Researcher: The target is the probable chemoreceptor glutamine deamidase CheD from Burkholderiales: MRSRLTEAAVHHREPVSGFVQPRQGHALNLLAGQLYFGTQAGTVRTLLGSCVALVLWHPQRRIGAMCHYLLPGRQRRDGSPDARFGDEAIGLLLHAIERSSTRPADFQTHLYGGADTMPGRDGPNFNIGERNIAIGCELIDHHGFDLQAVDVGDFVPRTVTLDLQAGRIEVRRGHSSRQAIRRIQQR

The starting nanobody, numbered sequentially along its chain, is: EVQLVESGGGLVQPGGSLRLSCAASDYTFEVLAMGWYRQAPGKGREFVAAIYLGGETEYADSVKGRFTISRDNSKNTVYLQMNSLRAEDTAVYYCAAVYYEAINELYWGQGTQVTVSS

Modeller: Every structure and binding outcome here is computed rather than measured.

Researcher: Binder I103, in CDR3, rests against the target's P157. What does I103L do?

Modeller: The mutant is about level with the start by the score, so isoleucine stays. Leucine still meets P157 and adds a backbone hydrogen bond to target T117. Either hydrophobic shape seems to fit.

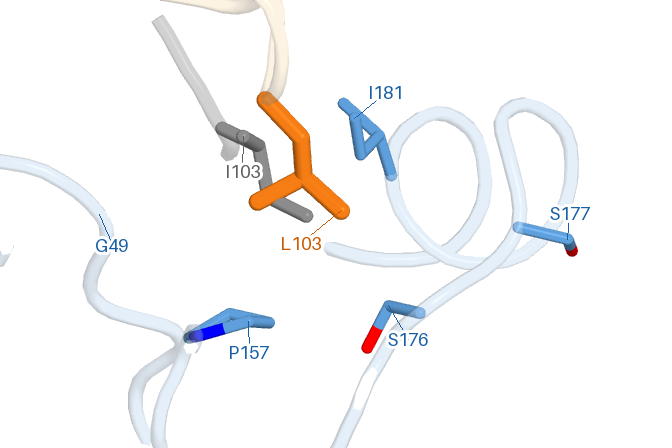
I103L near target G49, P157 and I181, with the old side chain gray, the new one orange and target residues blue. Here and below, any dashes link polar atoms that lie close in one sampled model; a bond that most other predictions lack is treated as absent in the text.

Researcher: Further along CDR3, L106 lies against the target's M118 and F126. How does L106K fare?

Modeller: It is a better predicted binder and becomes the running best. The pose shifts, and lysine forms a salt bridge with target D116, hydrogen-bonds to the G120 backbone and lies along G123 and P124. Binder A96 and W108 also gain contacts with this loop. Lysine probably suits the site because its long chain can pack while its charged tip reaches the aspartate.

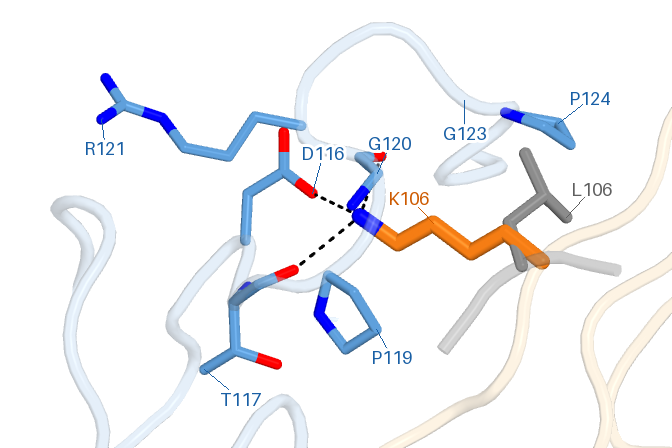
L106K with target D116, G120, G123 and P124.

Researcher: The backbone of G54, in CDR2, hydrogen-bonds to that of target Q75. What about G54W?

Modeller: That mutant is far inferior to the running best by the score. No reliable bound arrangement emerges, so I can only infer that the indole is too bulky here, or that the loop needs glycine's flexibility.

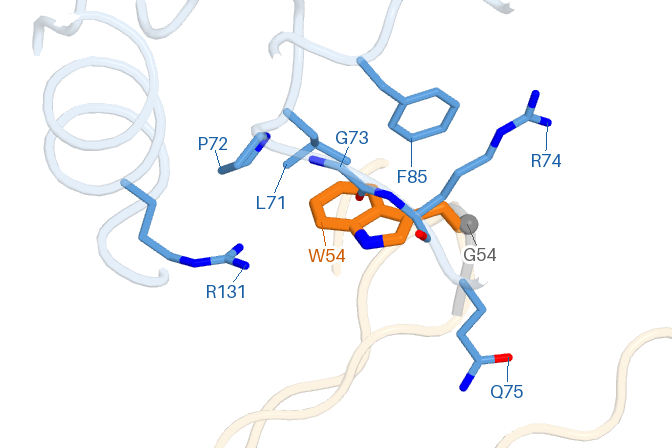
G54W laid onto the earlier design's pose, near target R74, Q75 and F85.

Researcher: Its neighbour L53 contacts the target's L71 and F85. What happens with L53P?

Modeller: It is a much poorer predicted binder and cannot be placed on the target with confidence. Proline restricts the backbone and lacks leucine's reach, so it may both distort CDR2 and give up hydrophobic contact.

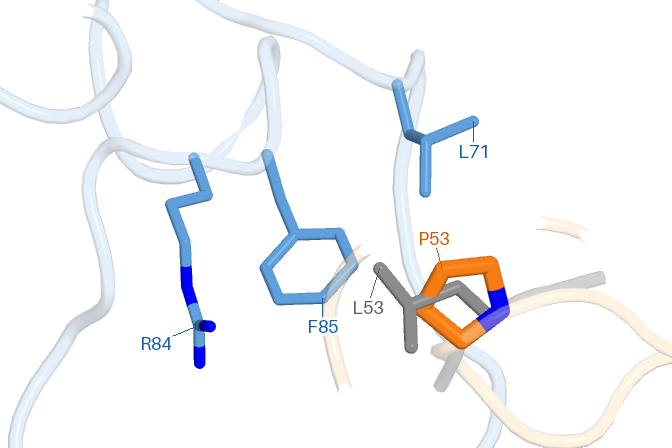
L53P beside target L71, R84 and F85.

Researcher: Also in CDR2, Y52 touches target L71, F126 and R131 and hydrogen-bonds to the F126 backbone. How does Y52D compare?

Modeller: By the score it is inferior. Aspartate keeps the L71 contact and forms a salt bridge with R131, but no longer reaches F126. The pose moves, and binder Y37 and F47 lose F126 too. The new charge pair apparently cannot make up for the lost packing around that ring.

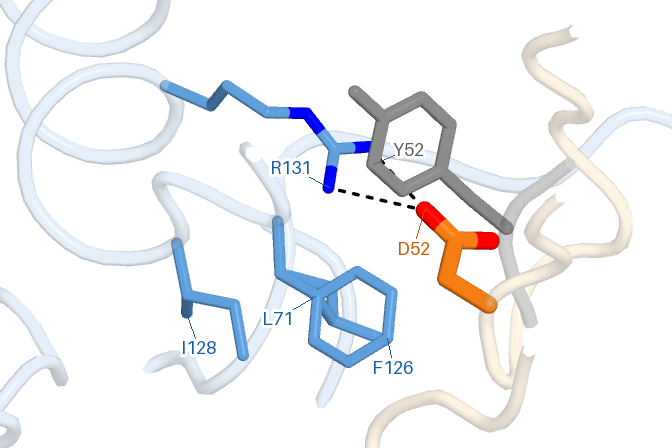
Y52D among target L71, F126, I128 and R131.

Researcher: And Y52Q, a neutral replacement for the same tyrosine?

Modeller: This too is a poorer predicted binder than the running best. In a shifted pose, glutamine touches target L71 and hydrogen-bonds to R131, but misses F126. That suggests the shared problem is removing the aromatic ring, whatever the charge.

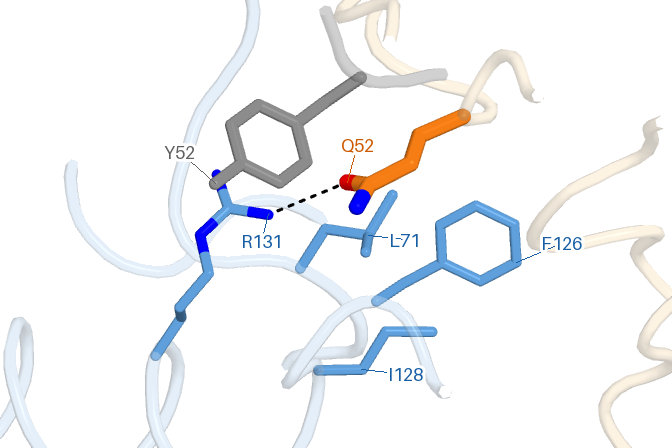
Y52Q among target L71, F126, I128 and R131.

Researcher: At the base of CDR3, A96 sits against target P124 and F126. What comes of A96T?

Modeller: The mutant is inferior by the score. Threonine keeps F126 but loses P124. The salt bridge from binder K106 to target D116 also goes, as does the hydrogen bond from binder Y37 to the F126 backbone. A branched side chain may nudge this target loop out of place.

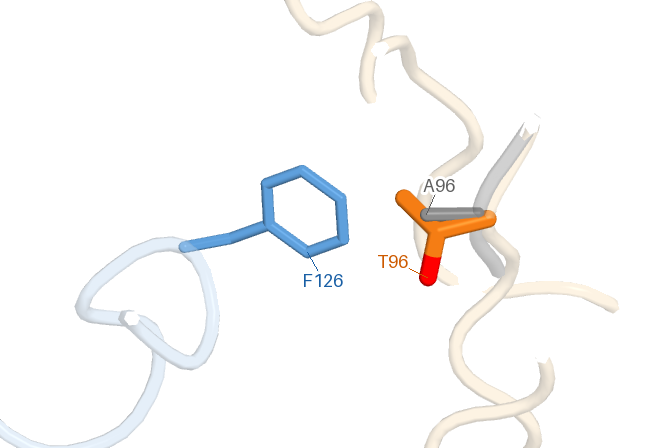
A96T beside target F126, with the old binder laid onto the new pose.

Researcher: In CDR1, L32 meets the target's L70 and I128. What does L32W give?

Modeller: A far poorer predicted binder, with no dependable pose. Tryptophan is probably too large for the space that leucine fills.

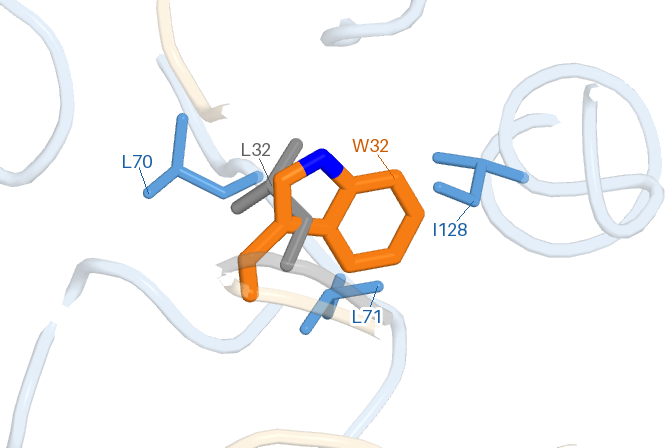
L32W laid onto the earlier design's pose, near target L70, L71 and I128.

Researcher: What about L32F, offering those same target residues a smaller ring?

Modeller: It is also far inferior to the running best by the score, and its placement is uncertain. Both aromatic replacements are hydrophobic, so the site seems to depend on leucine's size and shape.

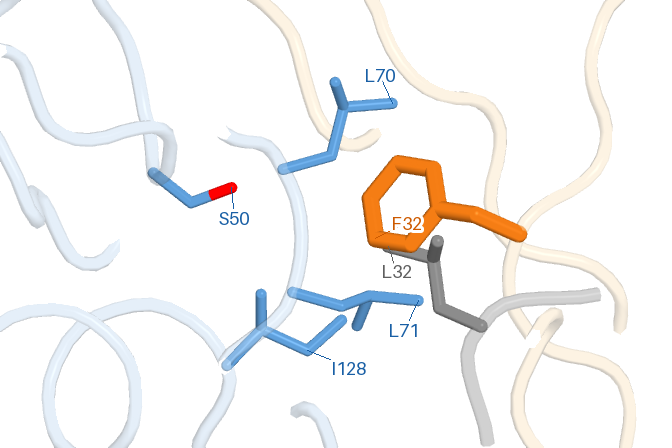
L32F with target S50, L70, L71 and I128.

Researcher: M34, in CDR1, only grazes target F126. How does M34F turn out?

Modeller: It is a much poorer predicted binder. Phenylalanine likewise hardly meets F126, yet the pose shifts: binder F47 loses F126, Y37 loses its hydrogen bond to that residue, and binder E56 leaves target R74. Position 34 usually points into the nanobody core, so a rigid ring may disturb the binding face from within.

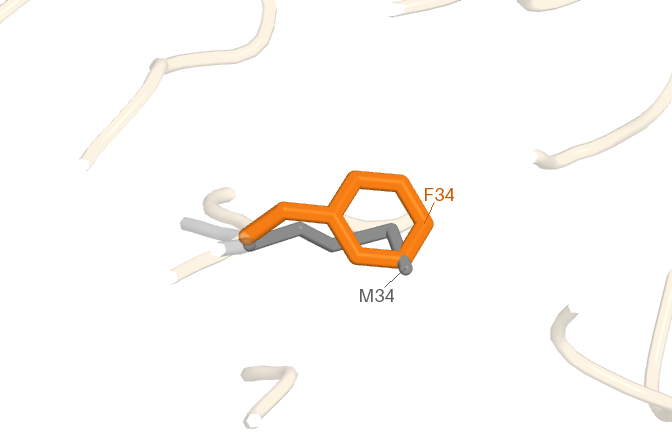
M34F with the old binder laid onto the new pose and no target residue close enough to draw.

Researcher: E30, in the same loop, forms a salt bridge with target R84. What is the effect of E30N?

Modeller: The score is essentially unchanged, and the running best keeps glutamate. Asparagine makes no lasting target contact, while binder E56 and A102 pick up target Q75 and Q185, respectively. Either the salt bridge contributes little or these contacts offset its loss.

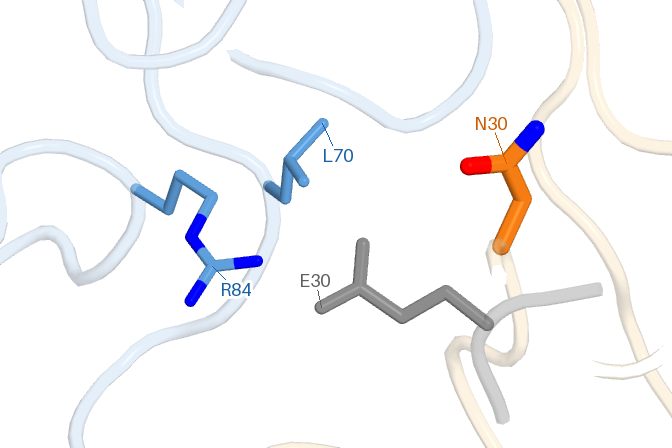
E30N near target L70 and R84.

Researcher: G35, in CDR1, has only marginal contact with target F126. What about G35E?

Modeller: By the score it is far inferior, and no convincing complex is predicted. Glutamate may force both bulk and charge into the hydrophobic surroundings of F126.

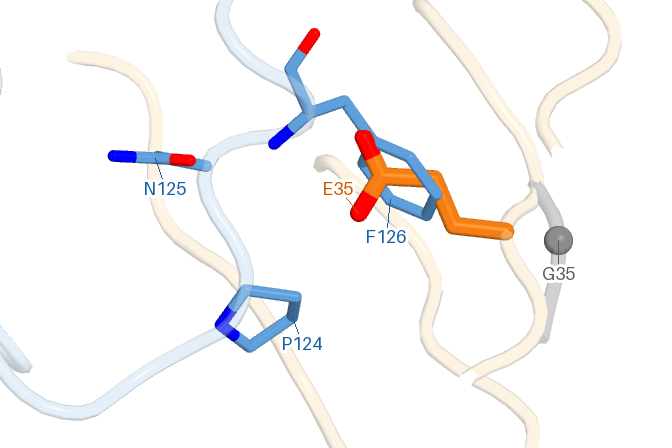
G35E laid onto the earlier design's pose, near target P124, N125 and F126.

Researcher: And G35S, which puts a small, uncharged side chain there?

Modeller: This is again a much poorer predicted binder than the running best, without a trustworthy pose. Charge alone therefore cannot explain both mutants. Glycine may matter because it leaves room for target F126 or preserves the local fold.

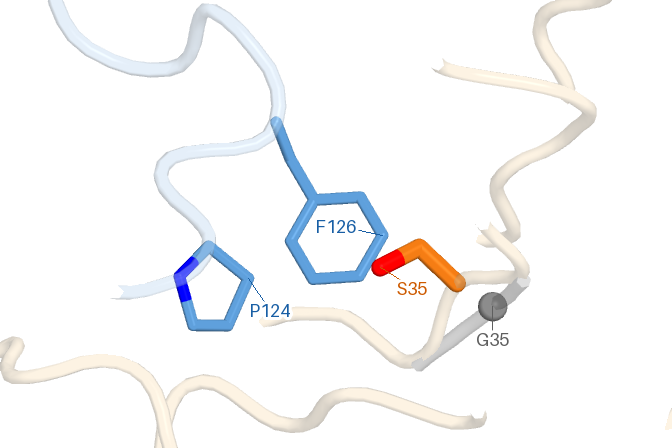
G35S laid onto the earlier design's pose, near target P124 and F126.

Researcher: Binder Y52 has its contacts with target L71, F126 and R131, plus the hydrogen bond to the F126 backbone. What does Y52F do?

Modeller: The mutant is superior by the score, so Y52F joins L106K in the running best. Phenylalanine keeps the packing without the hydrogen bond, and binder I103 gains contact with target T117. Together with the aspartate and glutamine mutants, this points to the ring as the useful part. Burying the hydroxyl may have cost more than its bond returned.

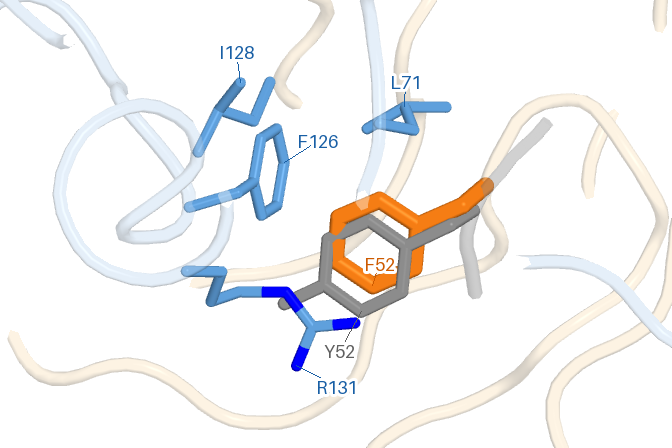
Y52F among target L71, F126, I128 and R131.

Researcher: Binder I103 now touches target T117, P157 and I181. How does I103L fare in this background?

Modeller: It is a comparable predicted binder, and isoleucine is retained. Leucine keeps P157 and I181 and trades packing against T117 for a backbone hydrogen bond to it. Again the position seems to accept either isomer.

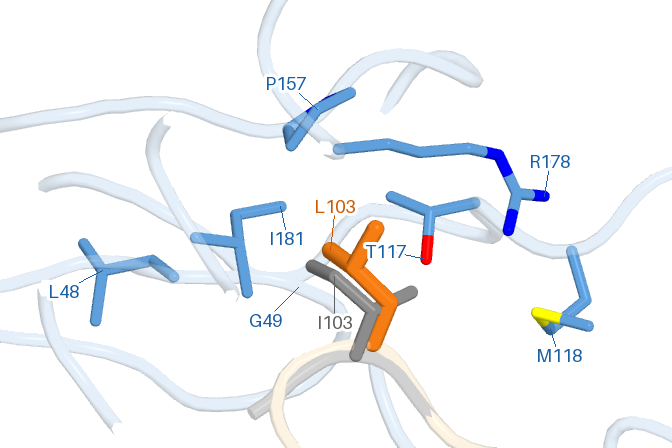
I103L with target T117, P157, R178 and I181.

Researcher: Binder G54 still has its backbone hydrogen bond to target Q75. What happens with G54S?

Modeller: It is inferior by the score, so glycine stays. Serine touches target R74 but loses the Q75 bond, while binder L53 and E56 lose target F85 and R74, respectively. The penalty is milder than with tryptophan, but even a small side chain appears to upset the fit of CDR2.

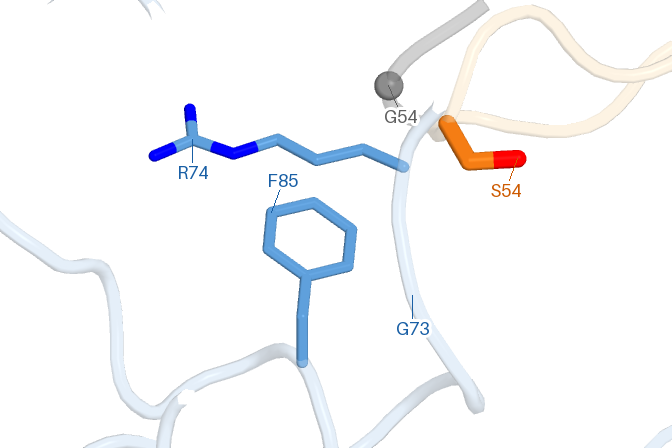
G54S beside target G73, R74 and F85.

Researcher: Which design is best overall?

Modeller: Y52F/L106K, a far better predicted binder than the start, with moderate confidence in its modelled interface. Its sequence is: EVQLVESGGGLVQPGGSLRLSCAASDYTFEVLAMGWYRQAPGKGREFVAAIFLGGETEYADSVKGRFTISRDNSKNTVYLQMNSLRAEDTAVYYCAAVYYEAINEKYWGQGTQVTVSS

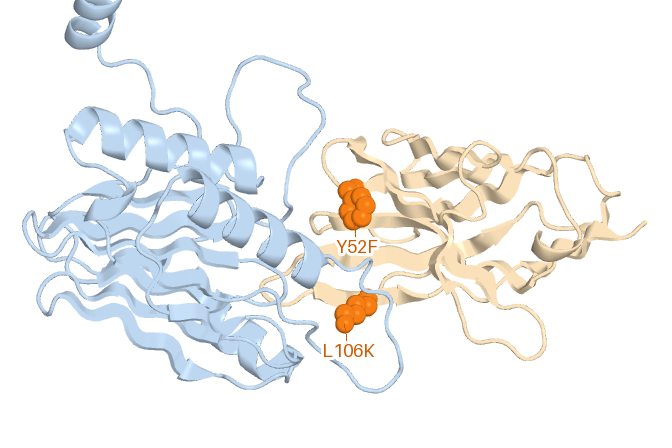
The whole final complex, with the target pale blue, the binder pale orange and the Y52F/L106K side chains as orange spheres.

Researcher: What does this target want from a binder?

Modeller: The predictions favor a snug hydrophobic pocket for target F126, lined by binder A33, Y37, F47, A50, F52, A96 and V98. They prefer an aromatic ring at 52, with phenylalanine ahead of tyrosine, along with alanine at 96 and glycine at 35. Nearby, they favor leucine at 32 against target L70 and I128, leucine at 53 against target L71 and F85, and glycine at 54 for the backbone bond to target Q75.

Lysine is preferred at binder position 106, where it reaches target D116. Other modelled salt bridges join binder E56 and E58 to target R131, and binder E101 and E105 to target R182, though no mutant tests them. Binder position 30 tolerates asparagine, and 103 accepts leucine.

The predictions argue against aromatic rings at binder positions 32 and 34, aspartate or glutamine at 52, proline at 53, and added bulk at 35, 54 or 96.